The target is a P2X purinoreceptor 7 intracellular domain-containing protein from Clupeocephala.

Target sequence: MFFALVPVVWGEERVGNTTWCRCGGCPPMPTVSESICCQEAGLEHVLRGHSCITVECTFSILCREVDVLEVAMLSLKDVRAESLDLFRLTAYRQFTLWARGHLGKKNRIPIPACVVSAIRAVFPSPEYRGFEYAYIYDDF

Starting minibinder sequence: QRPHPRRLESEEEYIQLARDILDYFNEEGGTLQEFMNQNGYAGMSQEDAELLFLRALDFLDEDQ

The two are predicted to dock like this:
Amino acid sequence: MFFALVPVVWGEERVGNTTWCRCGGCPPMPTVSESICCQEAGLEHVLRGHSCITVECTFSILCREVDVLEVAMLSLKDVRAESLDLFRLTAYRQFTLWARGHLGKKNRIPIPACVVSAIRAVFPSPEYRGFEYAYIYDDF
Amino acid sequence: QRPHPRRLESEEEYIQLARDILDYFNEEGGTLQEFMNQNGYAGMSQEDAELLFLRALDFLDEDQ
Repeated sequence: MFFALVPVVWGEERVGNTTWCRCGGCPPMPTVSESICCQEAGLEHVLRGHSCITVECTFSILCREVDVLEVAMLSLKDVRAESLDLFRLTAYRQFTLWARGHLGKKNRIPIPACVVSAIRAVFPSPEYRGFEYAYIYDDF
Repeated sequence: QRPHPRRLESEEEYIQLARDILDYFNEEGGTLQEFMNQNGYAGMSQEDAELLFLRALDFLDEDQ
């Protein structure tokens, strides 16, 4: 119930700093929508008393281990693990499945900045520009 | 100069997008950005493309 309460409108004051971070693990982010901490994302059930979700051992196993992610990729209809894109995608998917269960079409759950950072530290991409349009695709 | 992303209007469009991206990876061995640039999502950040793909996979999973 409270997980789906009135959306909090974040302002541009969060961009480029970490004053909003309560977990200690968030980097500055380039967009408003990514400037969210795991402590404010309704993740109490998986935080298990840790200050940041990224130091929880299940997170590391599910989202940062190549062997685990390779097995998880098989659930993507025979996709083989070939690229950092697929590793990152699979890690993000594993996080959402573990932390939030099966997300329906109305669940527009931002991935916390600390989670994004921890996954990209293992599976980087050349340039990070941020989520500029992600919320547009949730309006039907 | 920033391109507007293609707007998806139905669950079937999301499902087909997921299938098209997965087929691209399996058949072409390409990148997500290459697919997006060729299919109406040019200029989309890597991060937005990944989130869109995650969303499309949610619809595909529910269909199966």

All structures and binding outcomes here are predictions, with no laboratory measurement behind them.

Judged against the starting sequence, our first reference, the L32Y/F53V design's predicted hold on the target is far looser. In the reference, Leu32 of binder helix 2 rests against target Asp85 and hydrogen-bonds to it through the backbone, while Phe53 of helix 3 covers target Leu89. The design has no reliable pose, but a bulkier tyrosine and a smaller valine could each spoil the fit.

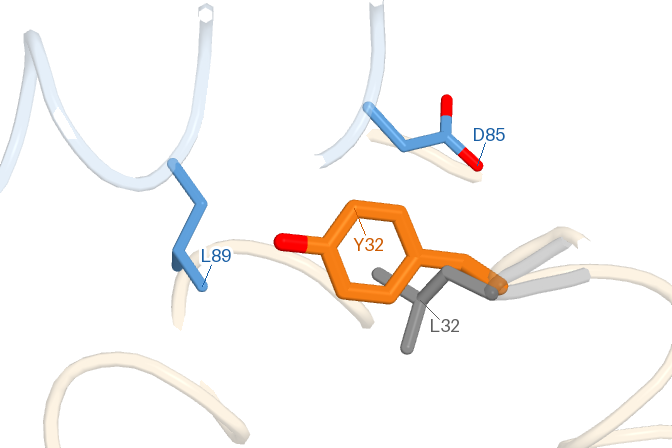
L32Y laid onto the reference pose near target Asp85 and Leu89, with the old side chain gray, the new one orange and target residues blue. Throughout, dashed lines are the polar contacts of just the one model drawn; some don't hold up in repeat predictions, and the text doesn't count them.

A first look at S10A/L32G suggests much weaker predicted binding. Binder loop residue Ser10 only grazes target Phe140, so suspicion falls on Gly32, which offers Asp85 no side chain and may loosen helix 2. Again the pose is unresolved.

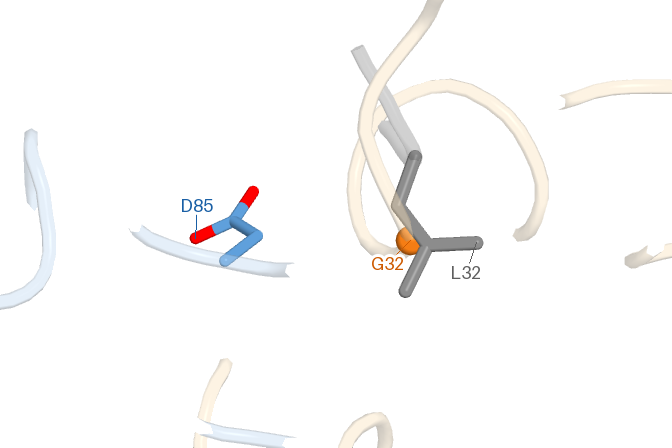
L32G beside target Asp85.

Against the reference, R19N/L51R is predicted to make a better binder. In helix 1, Arg19 has no lasting contact, whereas Asn19 hydrogen-bonds to target Lys77, and binder Asp23 gains a salt bridge to that lysine. Removing a positive charge here plausibly helps. In helix 3, Leu51 merely brushes target Ala134, while the longer arginine lies against target Phe131 and Tyr137. Both replacements enter the reference.

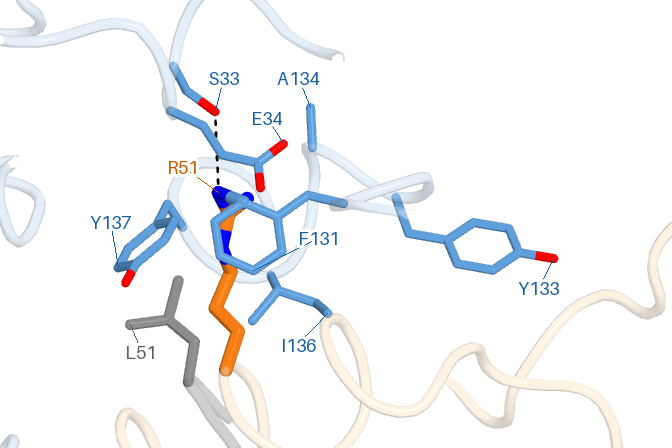
L51R near target Phe131, Ala134 and Tyr137.

The E47D/E62D design's computed binding underperforms the reference. Glu47 in binder helix 3 pairs with target Arg120, packs against Tyr128, Gly130 and Phe131, and hydrogen-bonds to the backbone of Arg129 and Gly130. The shorter aspartate keeps only the salt bridge, so charge alone seems insufficient. Further along the helix, Asp62 preserves the hydrogen bond to the target's Lys105 backbone. Both replacements are dropped.

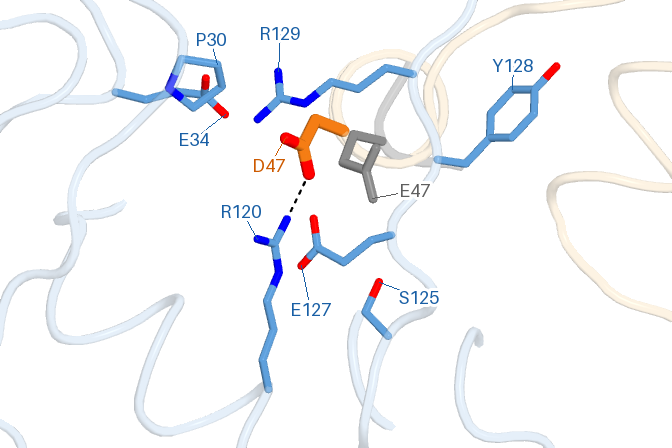
E47D near target Arg120, Tyr128 and Arg129.

The R2N/N26D/E47V design's modelled grip is looser than the reference's. Loop residue Arg2 has only marginal contacts to lose, and Asp26 in helix 1 keeps the asparagine's contacts with target Val79 and the Arg80 backbone. Val47, short and nonpolar, loses all of the glutamate's interactions, making it the likeliest cause. The binder also shifts on the target.

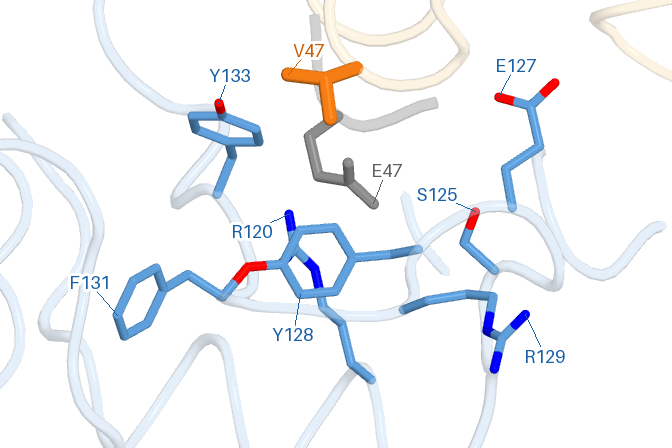
E47V near target Arg120, Tyr128 and Arg129.

Q46E/F53M/D61N seems, in prediction, to hurt binding badly. All three replacements lie in helix 3. Gln46 hydrogen-bonds to target Asp85, which a glutamate would tend to repel. Met53 removes the ring over target Leu89, and Asn61 removes the charge paired with target Arg93. With no dependable pose, we cannot apportion the blame.

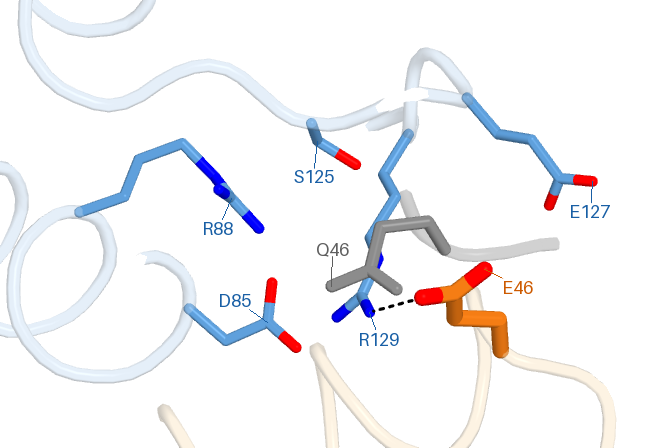
Q46E near target Asp85 and Arg88.

Against the reference, R7K/S10G is expected to leave a poorer binder. Arg7, in the binder's N-terminal loop, forms a salt bridge with target Asp139, which lysine fails to keep despite its matching charge. Gly10 may make the loop more mobile, and binder Glu11 and Phe59 both lose contact with target Phe140.

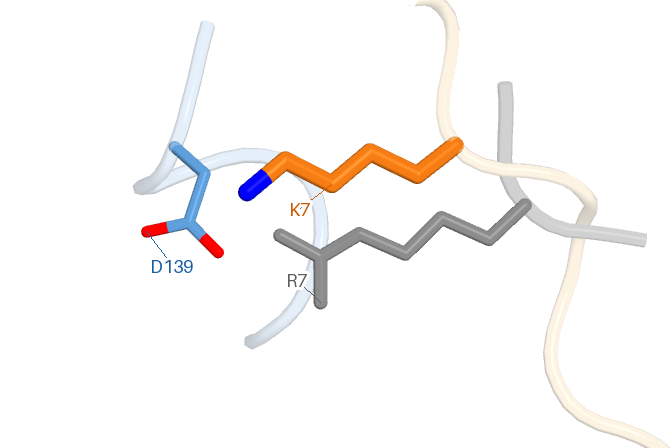
R7K beside target Asp139.

The L32F/L54F/F59L design's predicted binding falls far below the reference. Rings replace Leu32, beside target Asp85, and helix 3's Leu54, against target Leu89 and Tyr92. Phe59, also in helix 3, gives up the ring that meets target Lys105 and Phe140. No credible pose emerges, hinting that hydrophobic side chains need the right shape too.

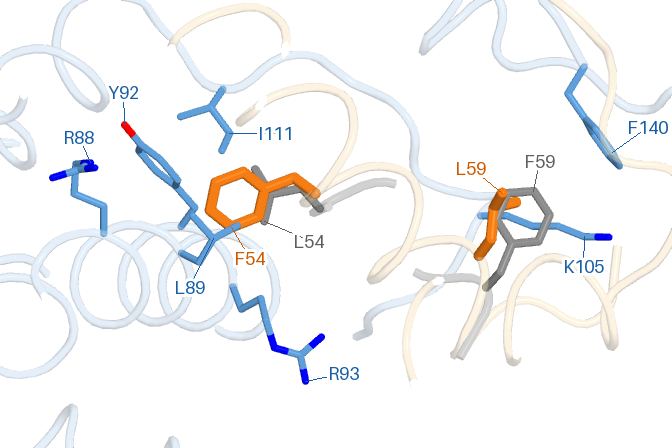
F59L and L54F laid onto the reference pose near target Leu89, Tyr92, Lys105 and Phe140.

Judged against the reference, the E11R/R51L design's computed hold is neither firmer nor looser. Reversing the charge at position 11 in helix 1 removes a salt bridge to target Lys105, and Leu51 keeps target Phe131 but loses Tyr137. These losses do not explain the tie, though it suggests that neither Glu11 nor Arg51 is essential. The reference stands.

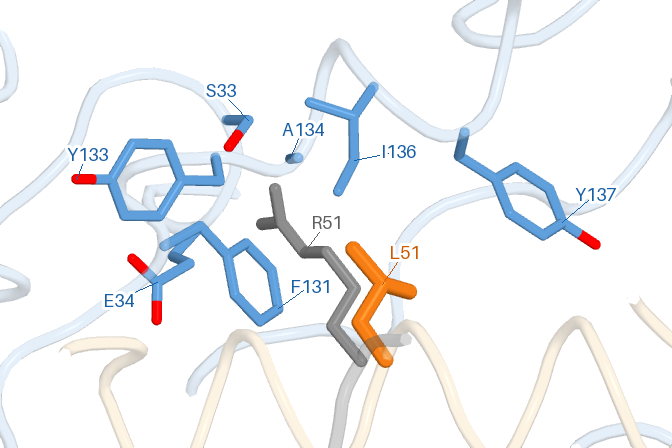
R51L near target Phe131 and Tyr137.

On prediction, Q33L/D58E/E62D seems to help binding. Position 33 in helix 2 has no persistent contact before or after. In helix 3, Glu58 retains the salt bridge to target Arg108, while Asp62 trades the Lys105 backbone for a salt bridge to target Arg100. Acids suit this basic patch, but E62D also appeared in a weaker design, so it cannot take the credit alone. All three replacements join the reference.

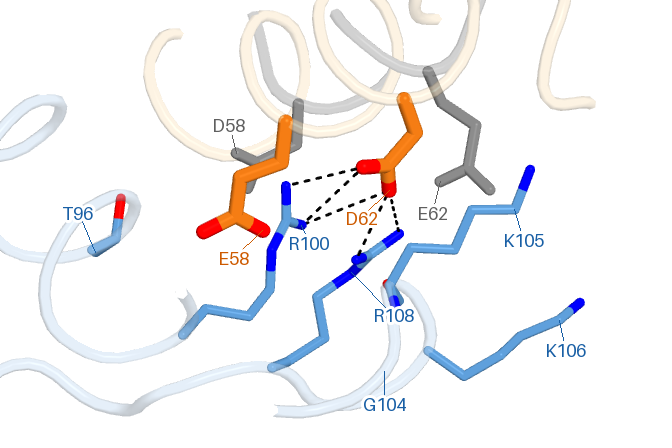
E62D and D58E near target Arg100, Lys105 and Arg108.

Against the reference, P5R/T31S is predicted to give a better binder. Both sites are in binder loops. Pro5 makes no stable contact, whereas Arg5 reaches target Tyr137, and Ser31 skims target Asp85 as threonine does. The pose shifts, bringing binder Leu33 and Gln46 against target Glu127 and Gln46 against Tyr128, so the gain may be partly indirect. This design becomes the reference.

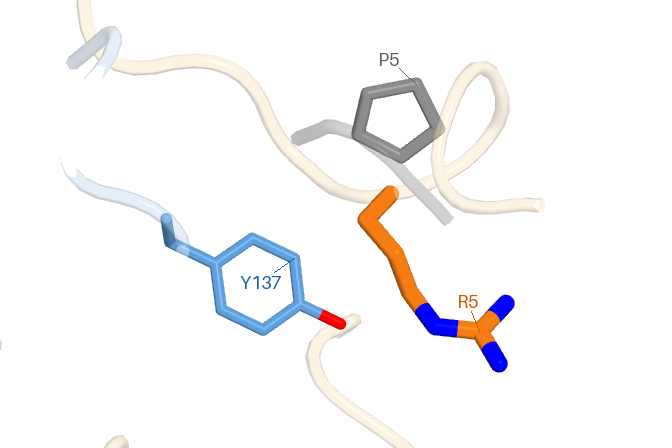
P5R beside target Tyr137, with the old binder laid onto the new pose.

The R7K/S31N/E50Q design's modelled binding greatly underperforms the reference. Positions 7 and 31 are by now only lightly engaged. Glu50 in helix 3, however, forms a salt bridge with target Arg88 and a hydrogen bond with Tyr128, despite lying near the like-charged Asp85. Neutral glutamine still hydrogen-bonds to Arg88 but loses the charge pairing and Tyr128, and the pose moves.

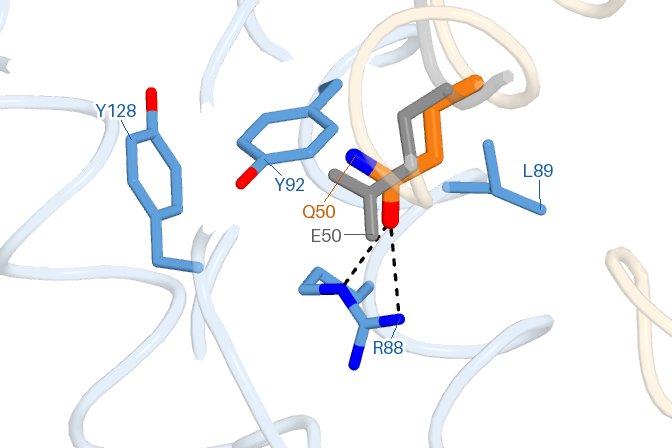
E50Q near target Arg88, Leu89 and Tyr128.

The S45R/E50Q design's expected hold is far looser than the reference's. Ser45, in the loop before helix 3, sits against target Arg129, whereas arginine only brushes Tyr133. Of the glutamate's contacts, Gln50 keeps just target Leu89, and the binder again shifts. Two large losses sharing E50Q implicate that charge, although it is never replaced alone.

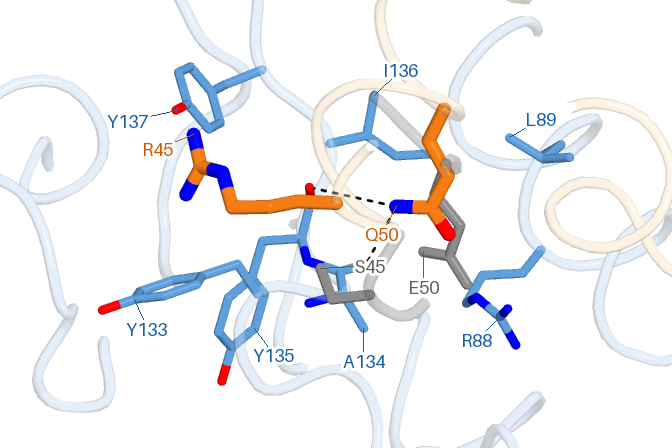
E50Q and S45R near target Arg88, Leu89 and Tyr133.

R5Y/N19R seems to hurt predicted binding. Tyr5 loses the arginine's contact with target Tyr137, while Arg19 gives up the hydrogen bond to target Lys77 and restores a positive charge nearby. Each undoes a contact gained earlier, and either could account for the decline.

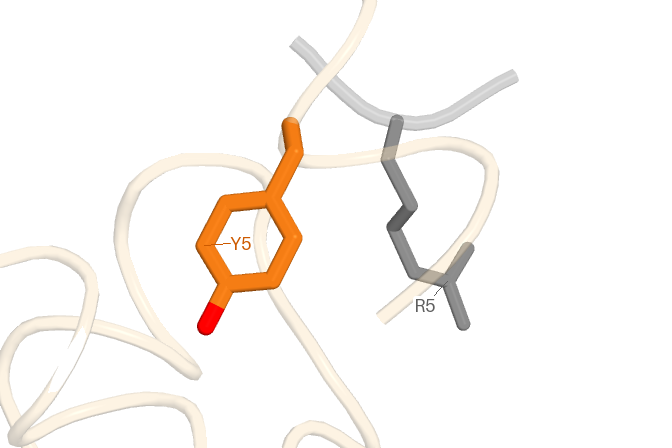
R5Y, with the old binder laid onto the new pose and no target residue close enough to draw.

Against the reference, E47P/L52V is predicted to leave a much poorer binder. Pro47 still touches target Tyr128 and adds Phe131, but has no hydrogen-bond donor or carboxylate, and the bonds to the Arg129 and Gly130 backbone vanish. Also in helix 3, the smaller Val52 loses the leucine's contact with target Phe140. The pose shifts, and both losses probably matter.

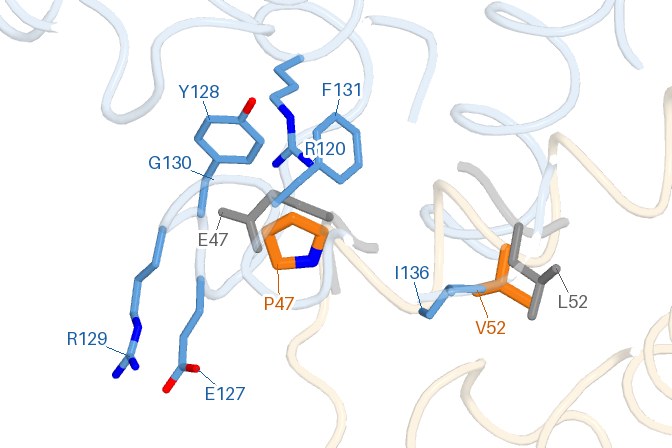
E47P and L52V near target Tyr128, Arg129, Gly130 and Phe131.

The Y14P/S45R design's computed binding trails the reference. Pro14 packs against target Phe140, which tyrosine only grazes, but may distort helix 1. Arg45 leaves target Arg129 for a salt bridge with Glu34, and in the shifted pose binder Glu47 loses its hydrogen bonds to the target backbone. The new charge pair apparently cannot compensate.

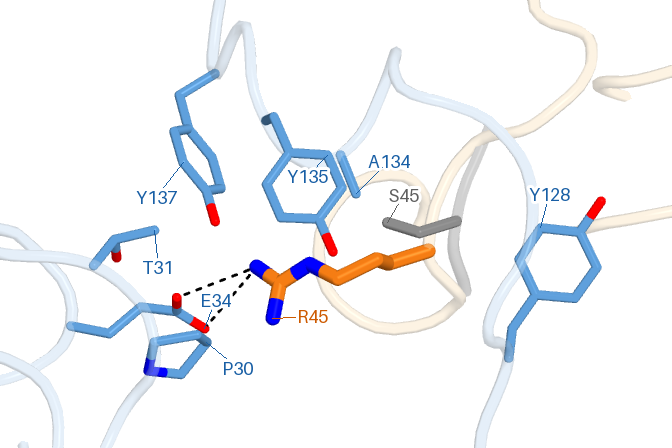
S45R near target Glu34 and Tyr128.

The best design is therefore the one reached with P5R/T31S. It carries P5R/R19N/T31S/Q33L/L51R/D58E/E62D and is predicted to bind far better than the start, with a confidently modelled interface.

Final sequence: QRPHRRRLESEEEYIQLANDILDYFNEEGGSLLEFMNQNGYAGMSQEDAERLFLRALEFLDDDQ

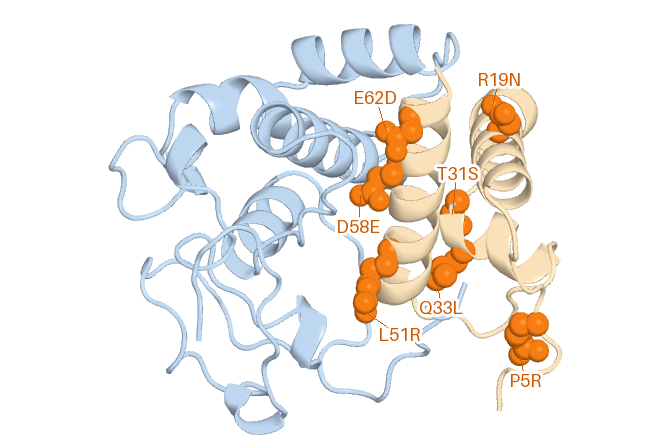
The final complex, with the target pale blue, the binder pale orange and side chains that differ from the start as orange spheres.

The predictions favor an interface centered on binder helix 3. They keep glutamate at 47 against the target's Tyr128 to Gly130 loop, glutamate at 50 for target Arg88, and neutral glutamine at 46 for target Asp85. Acids at 61 and 62 meet target Arg93 and Arg100. Hydrophobic packing comes from binder Leu52 on Phe140, Phe53 on Leu89, and Leu54 on Tyr92 and Ile111. Outside that helix, the favored choices are leucine at 32 beside target Asp85, asparagine at 19 and aspartate at 23 for target Lys77, and arginine at 5 for target Tyr137.

The predictions disfavor rings or glycine at 32, shorter side chains at 47, loss of charge at 50, and arginine at 45. Because every design combines replacements, these preferences are inferences, best supported at 32, 47 and 50, where the losses recur.